The target is a DUF4440 domain-containing protein from Lactobacillaceae.

Target sequence: MATKINEEERVASVVRQQVKGMIDGDLNILYKVIAPEATFVHITGTTQSKNEWLKQIKMGRMHYFGSKEKLMQVVVNEDTAQVISRNELDARIYGFRNTWPLQSRTELKKNNNQWQITKSQASMY

Starting minibinder sequence: QDPDDELIAVVELPSGDEVKRYRRPNGTKDVRSTSKSAMLYVYIILIKNQPGDGDELLAAVRREQ

Computed backbone of the complex, before any changes:
């Protein structure tokens, strides 16, 4: 009851930390909140590993200027969680800058009492 | 669209949508489109070609026409 609501808040915080890490260019927080096995699925269906995804940010190929959170829906089931989030994301991706209306379906797992992202799947809403 | 931005290139997509290259007063250049379909179309091109900047992106968009 109170524990379930607490876990939902912890999961939402991780997803928000990912977004903030993207905007700040904070590779340390991104490394921390993303599991080593994580995959990132683009709106095209193309997938990237954690290291491939982080490399795009490190190299400046994906640069995030800000976001406006439009939706955060969390479901926790023991040591797993799913999040549907929507953000109006101001991003320049390979020189193409727009405010992107992105929906993310995020999967998380709890390891050593820490929630980490294991999959992020993007679509436009 | 800031009225002080300088339009430096336009590419028309098969849909009739436009992809525009702007130079801002501070010299920064961006490629933009406001259409959701154009955003998706161009996003597919950029993932395929992995351009280094907006000039390379526009060149790739022109090649894909």
């Amino acid at each position: 009851m109170a524990t379930k609501i607490n876990e939902e808040e912890r999961v939402a915080s991780v997803v928000r930390q990912q977004v903030k890490g993207m905007i700040d260019g904070d590779l340390n927080i991104l490394y921390k909140v993303i599991a080593p096995e994580a995959t990132f699925v683009h709106i095209t269906g193309t997938t990237q590993s954690k290291n491939e995804w982080l490399k795009q940010i490190k190299m400046g190929r994906m640069h995030y200027f800000g976001s406006k959170e439009k939706l955060m829906q969390v479901v926790v089931n023991e040591d797993t969680a799913q999040v549907i989030s929507r953000n109006e994301l101001d991003a320049r991706i390979y020189g193409f800058r727009n405010t992107w209306p992105l929906q993310s379906r995020t999967e998380l797992k709890k390891n050593n009492n820490q929630w980490q992202i294991t999959k992020s799947q993007a679509s436009m809403y | 669209q800031d009225p002080d931005d300088e339009l430096i290139a336009v590419v028309e997509l098969p849909s009739g949508d436009e992809v525009k290259r702007y130079r801002r007063p501070n010299g920064t250049k961006d490629v933009r489109s406001t259409s959701k379909s154009a955003m998706l179309y161009v996003y597919i091109i950029l993932i395929k070609n992995q351009p280094g900047d907006g000039d390379e992106l526009l060149a790739a968009v022109r090649r894909e026409q």

All structures and outcomes here are computed predictions, plausible but untested by experiment.

Q: Does D to S at binder position 30 reduce binding to the target?

A: Yes, predicted binding drops. On the binder's third strand, D30 forms a salt bridge with target R92 and rests against target R97. The mutant has no reliable pose, probably because serine cannot offer these arginines a negative charge. The starting sequence remains the working design.

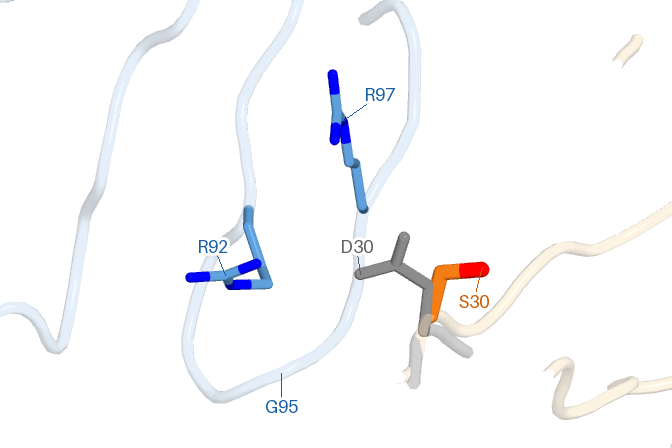
D to S at position 30, overlaid on the earlier pose near target R92, G95 and R97, with the old side chain gray, the new one orange and target residues blue. These views use one predicted model apiece and draw its polar contacts as dashes; a bond that most other predictions lack is treated as absent in the text.

Q: Does the mutant with T to I at position 28 outperform the working design?

A: No, it is predicted to underperform. T28, on the same strand, only grazes target R92, and the mutant cannot be placed with confidence. A small polar side chain may suit that charged neighbour better than a greasy one.

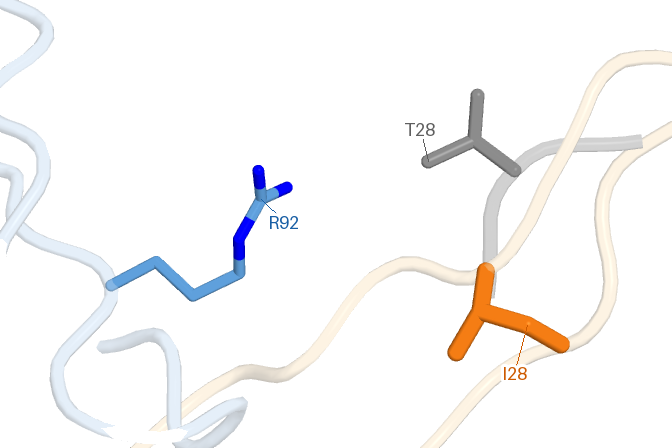
T to I at position 28, overlaid on the earlier pose beside target R92.

Q: What does L to F at position 46 do to the interaction?

A: It loosens the modelled interaction. L46, in the binder's first helix, nestles against target I93, Y94 and F96. Phenylalanine is also hydrophobic, so size or shape is the likelier problem, though the mutant's pose is too uncertain to tell.

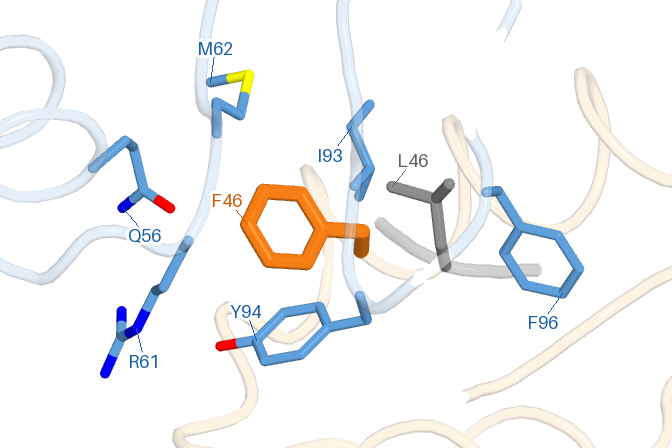
L to F at position 46, with target residues including I93, Y94 and F96.

Q: How does I to S at position 44 stack up against the working design?

A: It comes out ahead on predicted binding. Both side chains, in the first helix, merely brush target T44, so the contacts do not explain the gain. S44 joins the working design.

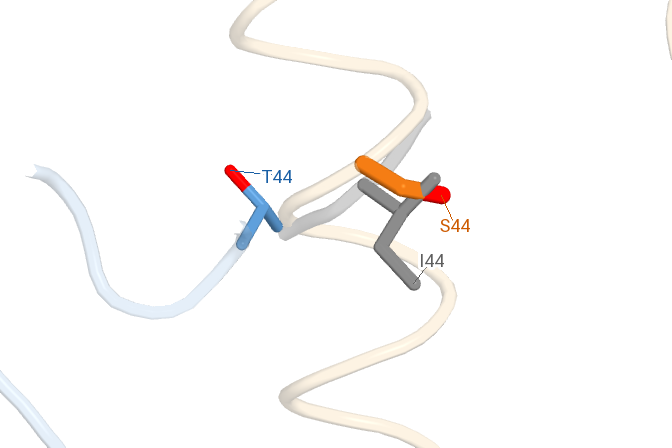
I to S at position 44, with target T44.

Q: Does V to D at position 31 strengthen the binder's hold?

A: No, computed binding gets weaker. V31, on the third strand, lies against target F96 and makes a backbone hydrogen bond with target R97. Aspartate keeps both and adds a backbone bond to target G95, but binder L46 loses target I93, and binder R24 nears the like-charged target R92. Putting a charge against an aromatic ring may cost more than the added bond repays.

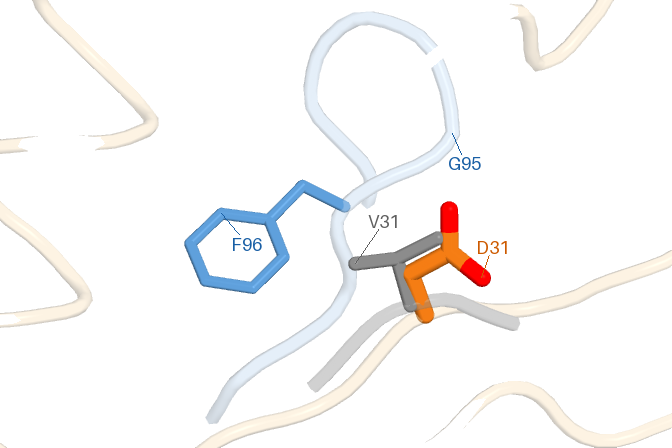
V to D at position 31, with target G95 and F96.

Q: Do M to S at position 39 and L to K at position 46 together reduce binding?

A: Yes, predicted binding falls sharply. From the first helix, M39 touches target F96, N98, W100 and M124, while L46 covers target I93, Y94 and F96. No dependable pose emerges for the mutant. Shrinking one hydrophobic residue and charging the other probably spoils this packing, but their shares cannot be separated.

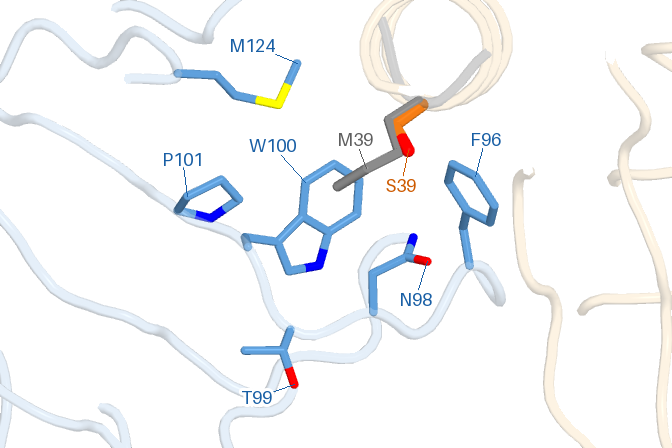
M to S at position 39, overlaid on the earlier pose near target F96, N98, W100 and M124.

Q: Does the mutant with Y to S at position 43 outperform the working design?

A: No, it underperforms in the model. Y43 reaches from the first helix to hydrogen-bond with target H42 and press against H42, I43, T44, I93 and W100. Serine retains only target I43, suggesting that a hydroxyl is no substitute for the ring's reach and surface.

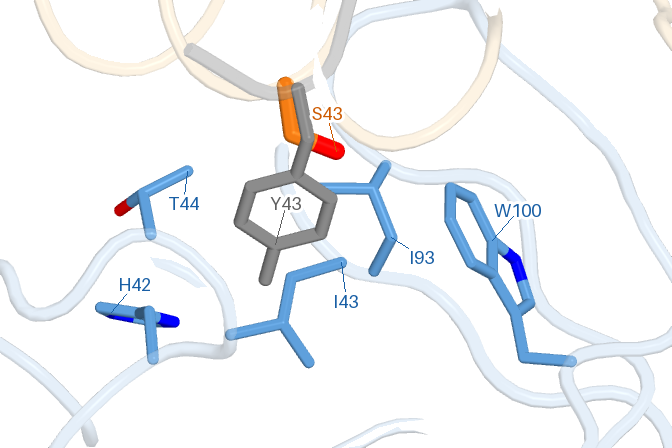
Y to S at position 43, with target H42, I43, T44, I93 and W100.

Q: What do Q to W at position 50 and G to L at position 54 do to the interaction?

A: They are predicted to loosen it greatly. Binder loop residue Q50 has a backbone hydrogen bond with target R61 and leans on target Y94, while G54, in the second helix, skims target G95. The mutant's placement is unresolved. Added bulk may crowd this corner, though either mutation could be responsible.

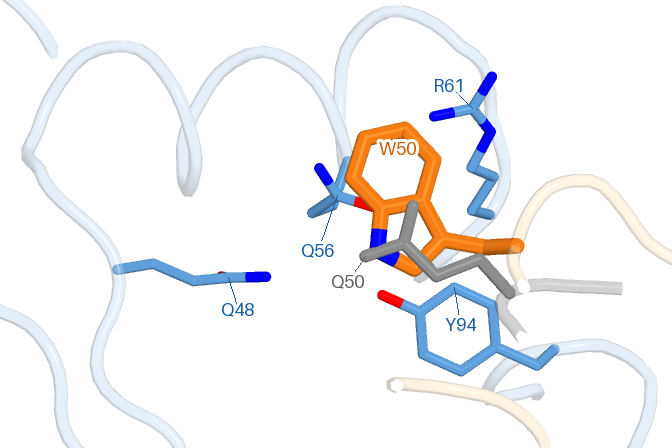
Q to W at position 50, with target Q48, Q56, R61 and Y94.

Q: How does G to K at position 52 compare with the working design?

A: It is ahead on modelled binding. This loop position has only glancing contact with target R61 before and after, and lysine beside arginine offers no obvious attraction, so the cause is unclear. K52 is carried forward with S44.

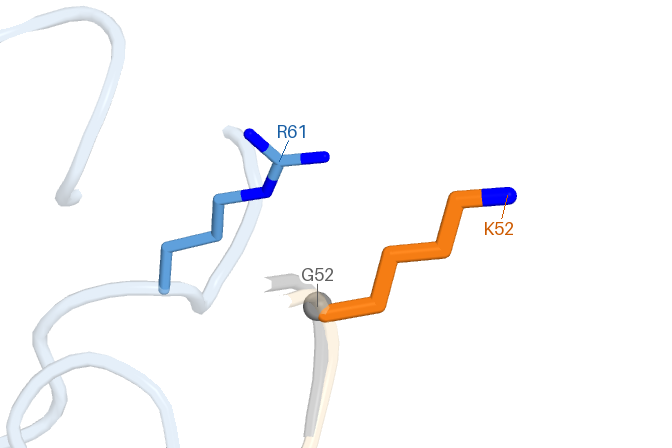
G to K at position 52, with target R61.

Q: Do M to R at position 39 and L to F at position 46 strengthen the binder's hold?

A: No, predicted binding gets far weaker. Binder M39 and L46 both cover the hydrophobic patch around target F96, and the mutant has no trustworthy pose. F46 alone did less harm in an earlier working design, which suggests that arginine's charge on this patch adds to the damage.

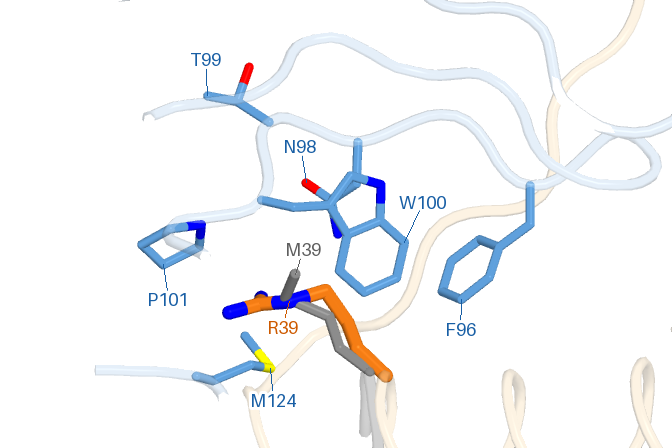
M to R at position 39, with target residues including F96, N98, W100 and M124.

Q: Do R to G at position 24 and K to L at position 36 reduce binding?

A: Yes, computed binding drops steeply. Glycine removes a positive charge near target R97 and makes no lasting contact. In the first helix, leucine trades a hydrogen bond to the backbone of target Y125 for packing against target M124. Glycine might destabilize the binder's second strand, but neither mutation is tested alone.

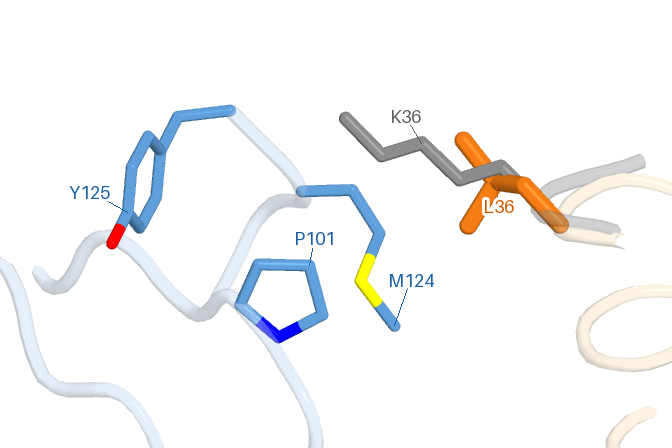
K to L at position 36, with target P101, M124 and Y125.

Q: Does the mutant with L to H at position 57 outperform the working design?

A: No, it is predicted to do much worse. L57 meets target F96 from the second helix, and with histidine the binder cannot be reliably positioned. A polar ring is probably a poor replacement in this hydrophobic cluster.

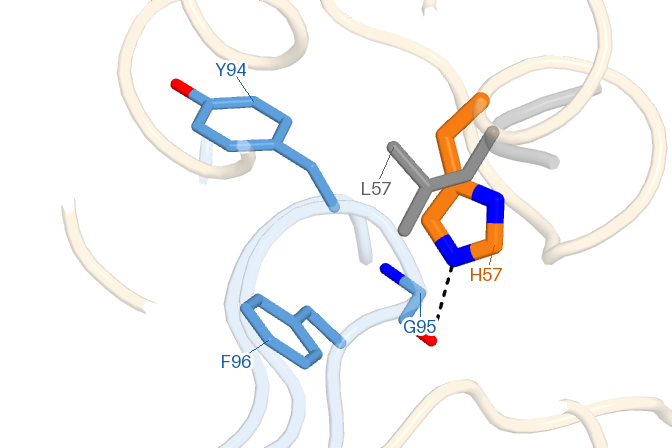
L to H at position 57, with target Y94, G95 and F96.

Q: What does P to A at position 51 do to the interaction?

A: It loosens the predicted interaction severely. P51 sits against target Y94, whereas the mutant has no convincing pose. Proline likely supplies both a packing surface and stiffness to the binder's loop.

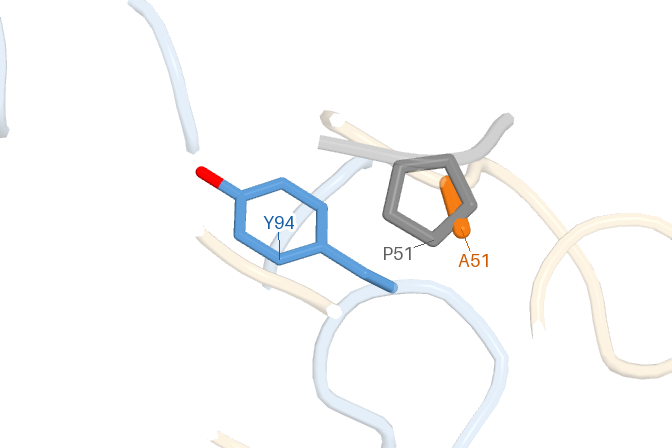
P to A at position 51, with target Y94.

Q: How does D to F at position 53 stack up against the working design?

A: It falls far behind on predicted binding. Loop residue D53 hardly reaches target Y94 and G95, and phenylalanine only grazes G95. Binder I47 and L57 even gain packing on target Y94 and G95, respectively, so the contacts leave the loss unexplained.

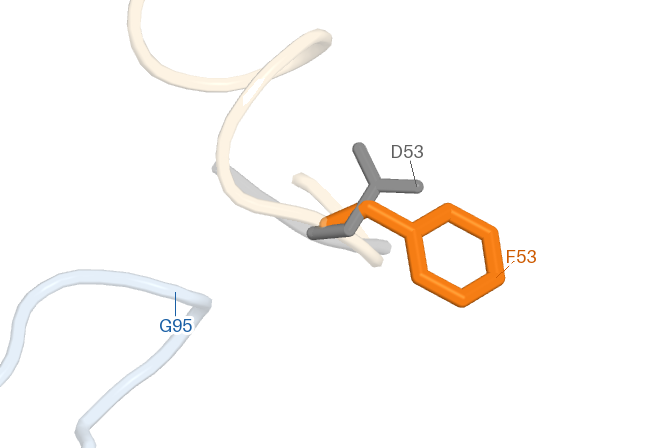
D to F at position 53, with target G95.

Q: Does I to M at position 47 strengthen the binder's hold?

A: No, modelled binding stays roughly where it was. Methionine keeps this first-helix position against target H42 and T46 and adds Y94. Either hydrophobic side chain seems adequate, and the working design keeps I47.

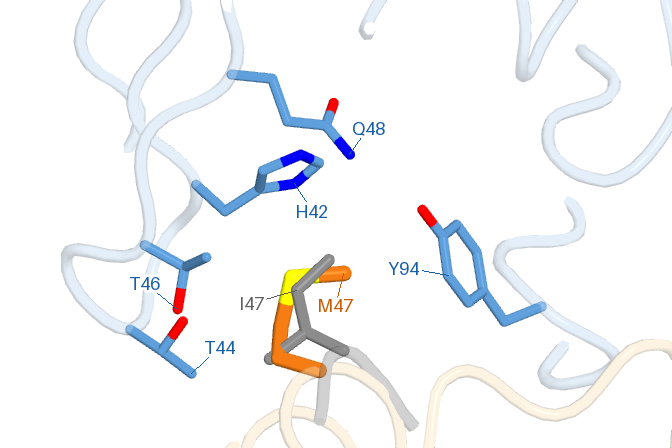
I to M at position 47, with target residues including H42, T46 and Y94.

Q: Do R to E at position 32 and K to W at position 36 reduce binding?

A: No, they increase predicted binding. On the third strand, R32 lies against the like-charged target R97, while glutamate only brushes target F96 and R97. Tryptophan gives up lysine's hydrogen bond to the backbone of target Y125 and settles on target P101.

Elsewhere, binder T28 gains a hydrogen bond to target R92, binder V31 gains packing on target G95, and binder Y43 moves its hydrogen bond from target H42 to the backbone of target I43. Binder S33 and L40 lose their contacts with target N98 and I43, respectively. Less repulsion and new packing may both help, but neither mutation can claim the credit alone. Both are kept.

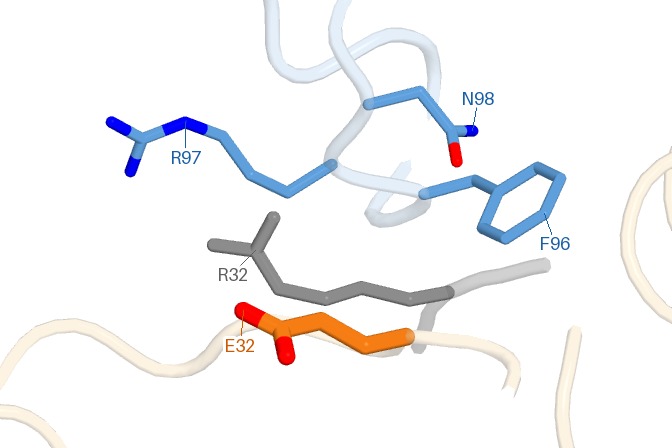
R to E at position 32, with target F96, R97 and N98.

The best design overall carries E32, W36, S44 and K52, and is predicted to bind far better than the start.

Final sequence: QDPDDELIAVVELPSGDEVKRYRRPNGTKDVESTSWSAMLYVYSILIKNQPKDGDELLAAVRREQ

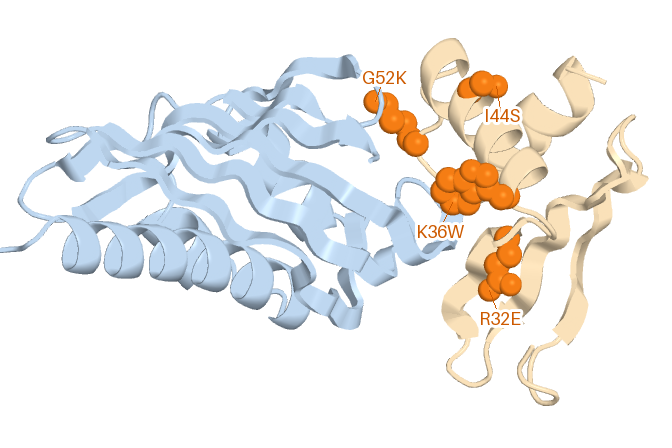
The whole final complex, with the target pale blue, the binder pale orange and side chains that differ from the start as orange spheres.

The predictions favor a binder that surrounds target F96 with hydrophobic side chains, here V31, M39, V42, L46 and L57, and extends a large aromatic, Y43, toward target I43 and W100. The binder's third strand pairs with the backbone of target G95 and R97, while its polar T28 and acidic D30 meet target R92. E32 and W36 are favored as a pair, S44 and K52 help for unclear reasons, and position 47 accepts isoleucine or methionine.

The predictions also favor keeping binder P51 and D53 in the loop. They argue against charged or polar replacements around target F96, phenylalanine at binder position 46, bulky residues at 50 and 54 together, and glycine at 24 combined with leucine at 36.